Substitutions in a nanobody against a PilZ domain-containing protein

The target is a PilZ domain-containing protein from Shewanellaceae.

Target sequence: MPTTEKRRSTRIELDYLKVQLEWTDDNGLPRHQIVSCMDISQIGIRFECPFPFSLGSYVCITFNPGTDIAISVTGQVCRCATQALDTFHVALQINLEDAPQDFGEMN

Starting nanobody, numbered sequentially along the chain: QVQLVESGGGSVQAGGSLRLSCAASGTTSSIIAAGWFRQAPGKEREGVAALWWGGEGRYYADSVKGRFTVSLDNAKNTVYLQMNSLKPEDTALYYCAATTRRTLLLLNPNVYDYWGQGTQVTVSA

Backbone model:
């Protein structure tokens, strides 16, 4: 008997690794947004956000933004899947093996 | 240089718990990330859990999610691995590792330059 209020906000608390996105939108404007990172692998990063991205777009993603240990990488959108009305799961294709990509040759 | 010393390994029955500790010393202010790795006989070393040193976010291998918790005590420069609901397949030599490299591949042993000697965890059925 489901009479108890469902508090679905607990799913969000479990997936709250916040990261900062930076990109140029389809109108050529610089944009930034804090979103939740879902997973990281050697070939890609997935995140959830409230709007879609065009396939092939370049997105810079920063982990631990605003800290001494911040790390930024740039990837190219290879998948954008609608999950709900204002919820999209976006995958960036990147090579993370030994790779800072987006700061020129940082080393 | 960074030195790492593990402790807390031992034998336990399936369903039991253990807590591993890893004390870091030396130039610990240069550490970017620390993690736990394990190697069973005849297997390759695999990432178990990792965290950024002083940052947010903790990473776990799929096989341990919900059972293991990695944490950092900054005051003691000590990383912990709380292992609950242990299974025989968790039996392995567990290593603490640290890196000063800026990397996102926190469960990949190849990005870690500093390693402890390892501590044995044995889980009996």
């Amino acid at each position: 008997m489901p009479t108890t209020e469902k508090r679905r906000s607990t799913r969000i608390e479990l997936d709250y690794l916040k990261v900062q996105l930076e990109w140029t939108d389809d109108n050529g404007l610089p944009r930034h947004q804090i979103v939740s990172c879902m997973d990281i692998s050697q070939i890609g990063i997935r995140f959830e956000c409230p709007f879609p991205f065009s396939l092939g777009s370049y997105v810079c993603i920063t982990f631990n933004p605003g800290t001494d240990i911040a790390i930024s990488v740039t990837g190219q959108v290879c998948r954008c899947a609608t999950q709900a009305l204002d919820t999209f799961h976006v995958a960036l294709q990147i090579n993370l093996e030994d790779a800072p990509q987006d700061f020129g040759e940082m080393n | 240089q960074v030195q790492l010393v593990e402790s807390g390994g031992g034998s336990v029955q399936a369903g039991g718990s253990l807590r591993l500790s890893c004390a870091a010393s030396g130039t610990t202010s240069s550490i970017i990330a620390a993690g736990w790795f394990r190697q069973a006989p005849g297997k390759e070393r695999e990432g178990v859990a990792a965290l950024w040193w002083g940052g947010e976010g903790r990473y776990y291998a799929d096989s341990v999610k919900g059972r293991f918790t990695v944490s950092l005590d900054n005051a003691k420069n000590t990383v912990y691995l709380q292992m609950n609901s242990l299974k025989p397949e968790d039996t392995a030599l567990y290593y603490c590792a640290a890196t000063t490299r800026r990397t996102l591949l926190l469960l990949n042993p190849n990005v870690y330059d500093y390693w402890g000697q390892g501590t044995q965890v044995t889980v009996s059925a």

Every structure and every effect on binding here is a computational prediction, not a measurement.

What does Y59L, in the nanobody's CDR2, do to the starting design?

Result: The mutant scores above it and becomes the parent, the design on which further substitutions are made. Y59 grazes target L17 and I40, while leucine grazes only I40, and the binder repositions. These light contacts do not explain the gain.

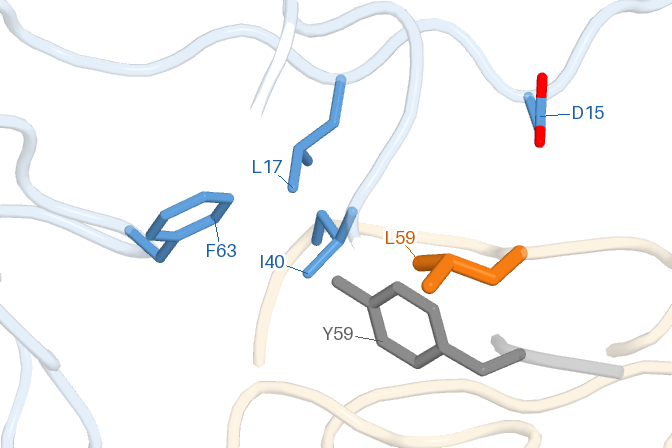
Y59L near target D15, L17, I40 and F63, with the old side chain gray, the new one orange and target residues blue. Here and below, any dashes link polar atoms that lie close in one sampled model; the text goes by what most predictions agree on, which may be fewer bonds.

What happens when L104F puts an aromatic ring in CDR3?

Result: The substitution is predicted to be neutral, so the parent stays. L104 rests against target F63, I71 and V73. Phenylalanine also reaches target I40, I45, I94, L96 and F103. As the pose moves, binder W52 and L59 gain packing, but binder E56 loses a backbone hydrogen bond to target N64, so gains and losses may cancel.

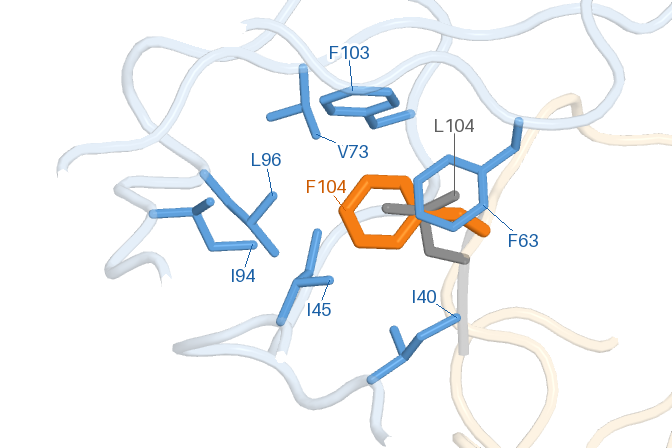
L104F among target I40, I45, F63, V73, I94, L96 and F103.

How does R58H, in CDR2, fare?

Result: It scores level with the parent and is not kept. Arginine only brushes target D15, and histidine makes no lasting contact, which suggests that this charge contributes little.

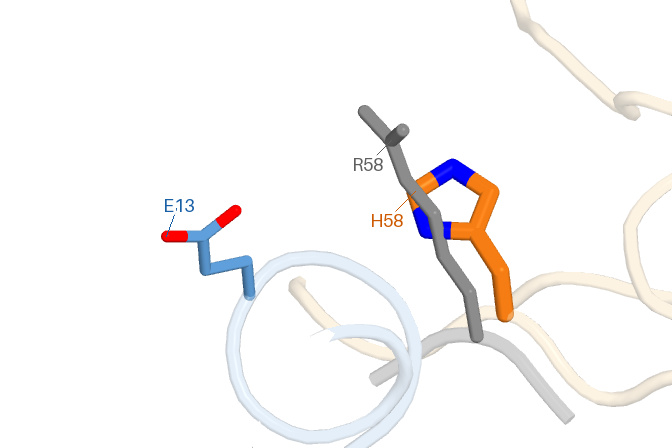
R58H shown with target E13.

What if E56L swaps a CDR2 acid for a hydrophobic side chain?

Result: This is expected to reduce affinity, and E56 stays. The backbone hydrogen bond to target N64 gives way to a glancing contact. Binder W52 and L59 pick up packing in the altered pose, apparently without making up for the rearrangement.

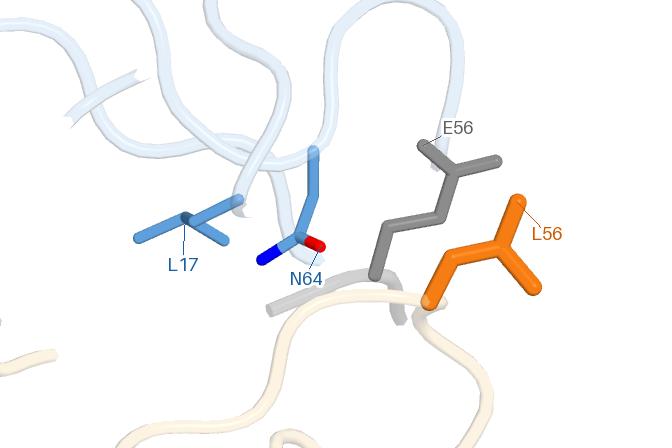
E56L beside target L17 and N64.

What comes of exchanging one large CDR3 residue for another with R102W?

Result: The mutant scores far below the parent and is dropped. R102 hydrogen bonds to the backbone of target D68 and A70 and lies against I69 and I71. With tryptophan, the binder cannot be placed reliably. A rigid ring probably cannot reproduce the bonds that flexible arginine donates to this loop.

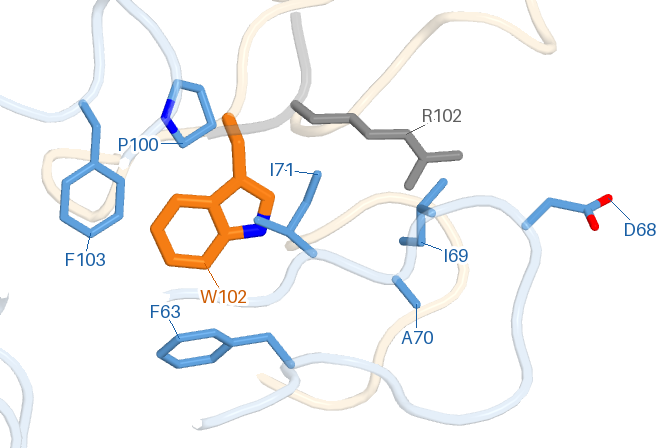
R102W with target D68, I69, A70, I71 and nearby residues.

How does CDR1 respond to I32Y?

Result: The substitution is predicted to be beneficial and joins Y59L in the parent. Isoleucine skims target I69, whereas tyrosine presses against it and hydrogen bonds to its backbone, a likely source of the gain. The binder also shifts, bringing its W52 against target N64 and its L59 against target I40, while its E56 loses the bond to N64.

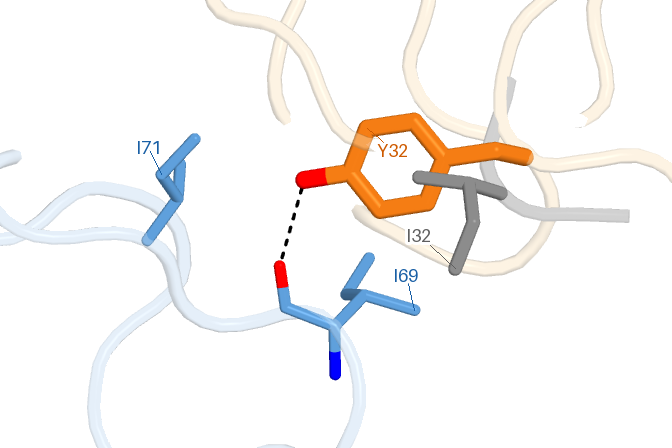
I32Y next to target I69 and I71.

What does returning a ring to binder position 59 with L59F do?

Result: Predicted affinity is about unchanged, and leucine stays. Both side chains lean on target I40. In the adjusted pose, binder E56 regains its bond to target N64, while binder W52 loses its packing with target N64 and I69. Either hydrophobic residue seems adequate here.

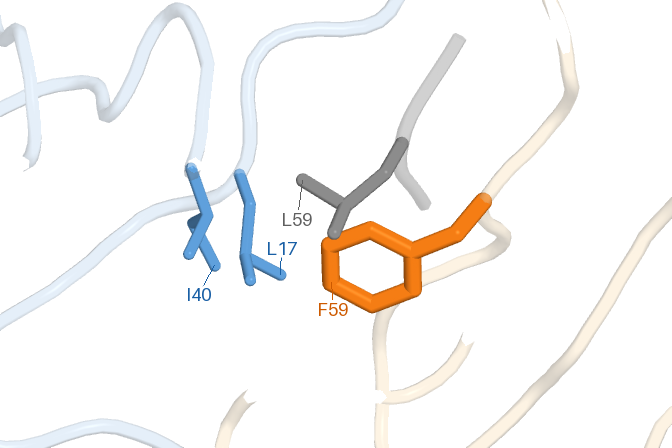
L59F beside target L17 and I40.

What is the effect of a shorter, nonpolar residue in CDR3, with R102I?

Result: It is predicted to be deleterious and is set aside. Arginine's contact with target I69 and its bond to the A70 backbone give way to faint contacts with target I71, Q101 and F103. Binder W52 also comes off target F63. Isoleucine's side chain cannot donate hydrogen bonds, supporting the idea that arginine's polar tip matters.

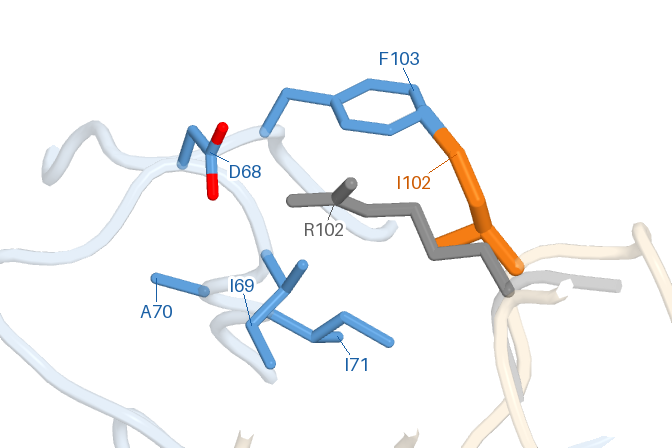
R102I with target D68, I69, A70, I71 and F103.

How does W52T, in CDR2, compare with the parent?

Result: A large loss of affinity is expected, so W52 stays. Tryptophan spans target L17, F63, N64 and I69, while the threonine mutant has no dependable modelled placement. Threonine is probably too small to bridge these residues.

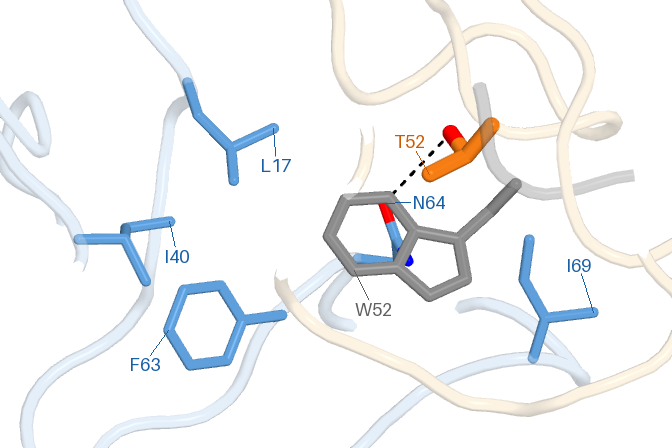
W52T among target L17, I40, F63, N64 and I69.

What about threonine in CDR3, with L104T?

Result: The mutant scores below the parent and is not carried forward. Leucine contacts target F63, I71, V73 and L96. Threonine keeps F63 and I71 and, along with binder L105, picks up target F103, while binder W52 loses target I69. A smaller, more polar residue likely fills this hydrophobic patch less well.

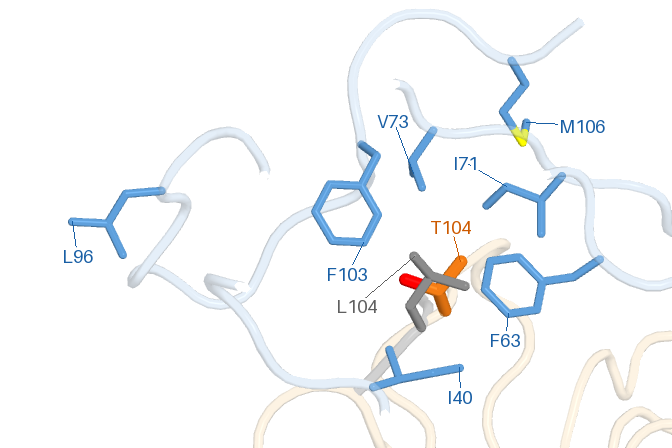
L104T with target F63, I71, V73, L96, F103 and their neighbors.

How does a flexible, nonpolar side chain perform in CDR2, with W52M?

Result: The substitution is predicted to be strongly deleterious and is discarded. Where tryptophan covers target L17, F63, N64 and I69, methionine yields no trustworthy pose. Together with W52T, this suggests that the site needs a broad, flat ring and that hydrophobicity alone is insufficient.

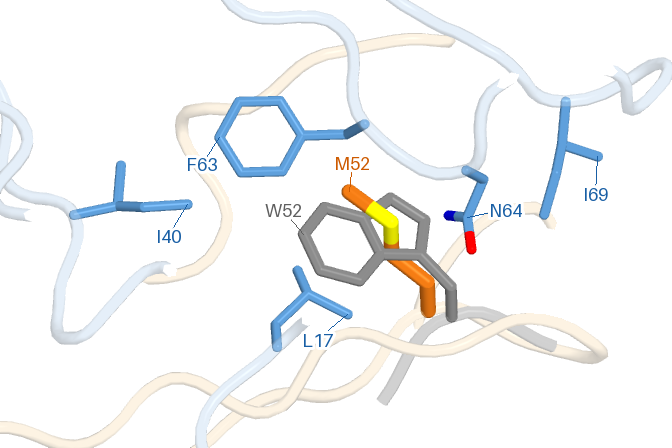
W52M among target L17, I40, F63, N64 and I69.

Where does N108T, further along CDR3, leave the design?

Result: It scores about the same as the parent, which is retained. Asparagine just reaches target Q42, and threonine has no consistent partner. Although the pose moves, the position appears peripheral.

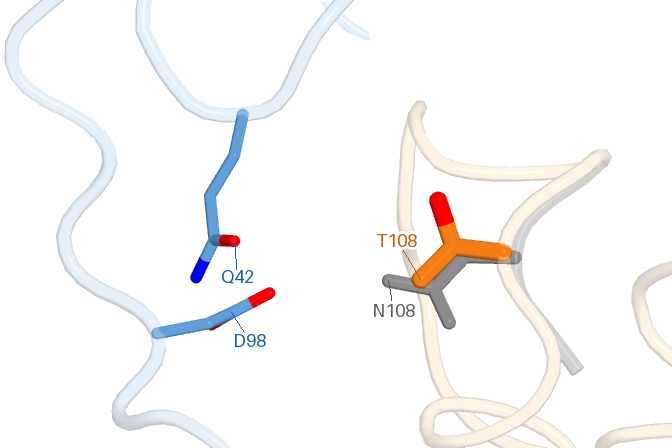
N108T near target Q42 and D98.

What happens when G55L adds a side chain to CDR2?

Result: Affinity is expected to fall sharply, and glycine stays. G55 lightly touches target N64 and I69, and leucine makes fuller contact with both. However, binder Y32 loses its bond to the target I69 backbone, and binder W52 loses target F63. The bulk may displace these neighbors, or the loop may need glycine's flexibility.

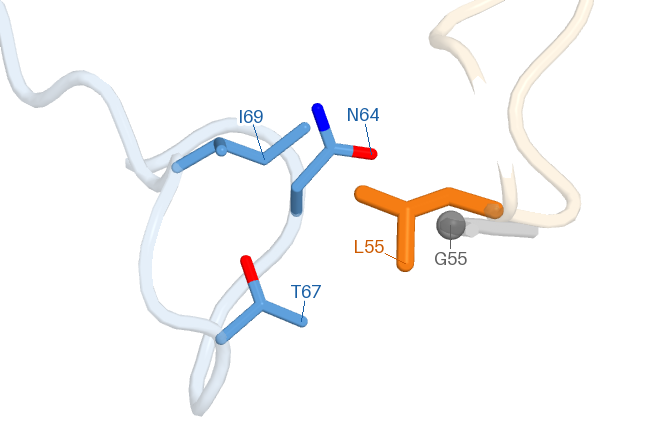
G55L beside target N64, T67 and I69.

What does L104N, an amide of about leucine's size, do in CDR3?

Result: This mutant scores far below the parent and is rejected. Leucine sits against target F63, I71, V73 and L96, but the mutant's placement is too uncertain to assign contacts. Burying an amide among nonpolar side chains is probably costly, in keeping with the milder loss from threonine.

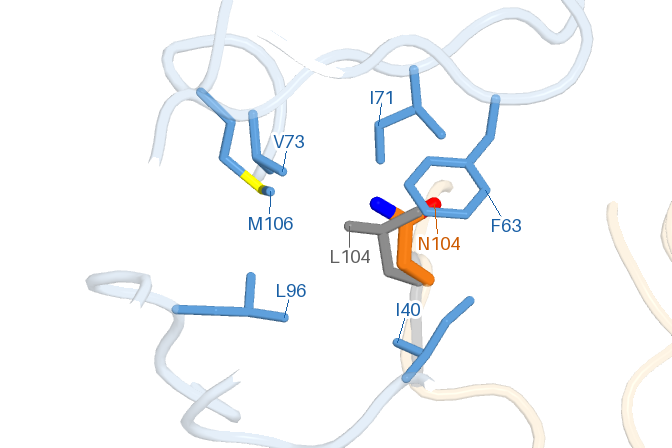
L104N laid onto the parent's pose, with target I40, F63, I71, V73, L96 and M106.

How does L104F fare now that the parent carries Y32?

Result: It is expected to enhance affinity, and the mutant becomes the parent. In a shifted pose, phenylalanine keeps target F63, I71 and V73, gives up L96, and adds I40, I45 and I94. The parent in which it was neutral differs only at position 32, so Y32 may position the binder to benefit from the larger ring.

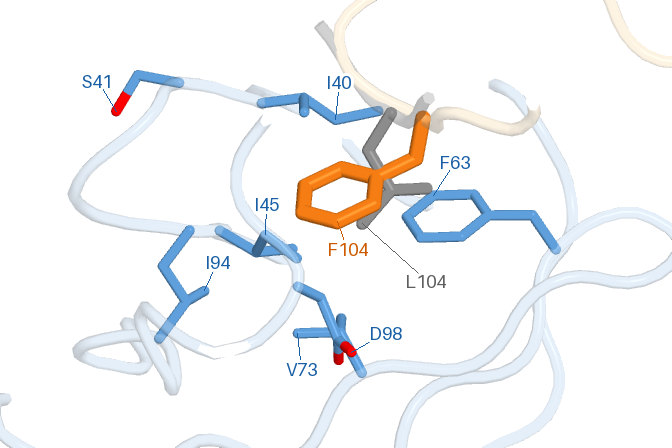
L104F among target I40, S41, I45, F63, V73, I94 and D98.

What follows from adding a positive charge to CDR3 with Y112R?

Result: The substitution is predicted to be deleterious, so Y112 stays. Neither residue contacts the target consistently, yet binder L59 loses target L17, and binder K65 loses its hydrogen bond to the target M38 backbone. The effect seems indirect, perhaps through the shape of CDR3.

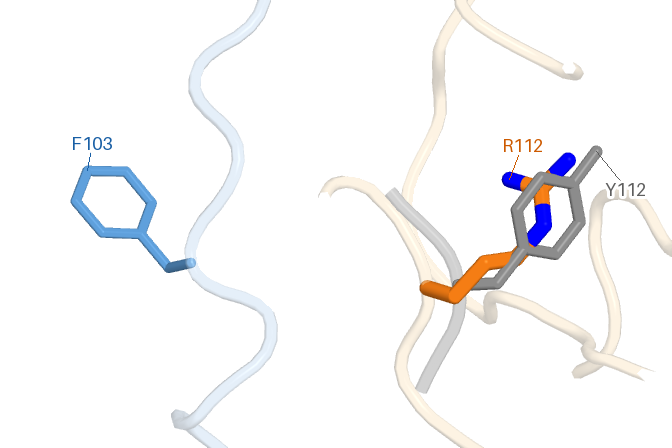
Y112R shown with target F103.

The best design overall combines I32Y, Y59L and L104F. It scores far above the starting nanobody, and its interface is predicted with confidence.

Final sequence: QVQLVESGGGSVQAGGSLRLSCAASGTTSSIYAAGWFRQAPGKEREGVAALWWGGEGRLYADSVKGRFTVSLDNAKNTVYLQMNSLKPEDTALYYCAATTRRTFLLLNPNVYDYWGQGTQVTVSA

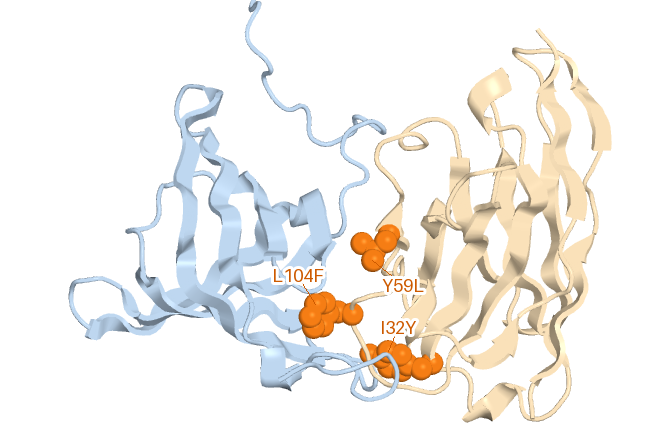
The whole final complex, with the target pale blue, the binder pale orange and the side chains from I32Y, Y59L and L104F as orange spheres.

Against this target, the predictions favor a hydrophobic center edged by hydrogen bonds to the target backbone. Binder position 104 calls for a large nonpolar residue against target F63, I71 and V73, preferably phenylalanine when paired with Y32. Binder position 52 favors tryptophan across target L17, F63, N64 and I69, and position 59 accepts leucine or phenylalanine beside target I40. At the edge, binder Y32 and R102 bond to the target loop from D68 to A70.

The predictions argue against polar residues at binder position 104, smaller residues at 52, nonpolar replacements for R102 and bulk at G55. They also favor keeping binder E56 over leucine and Y112 over arginine, while the substitutions tried at 58 and 108 make little difference.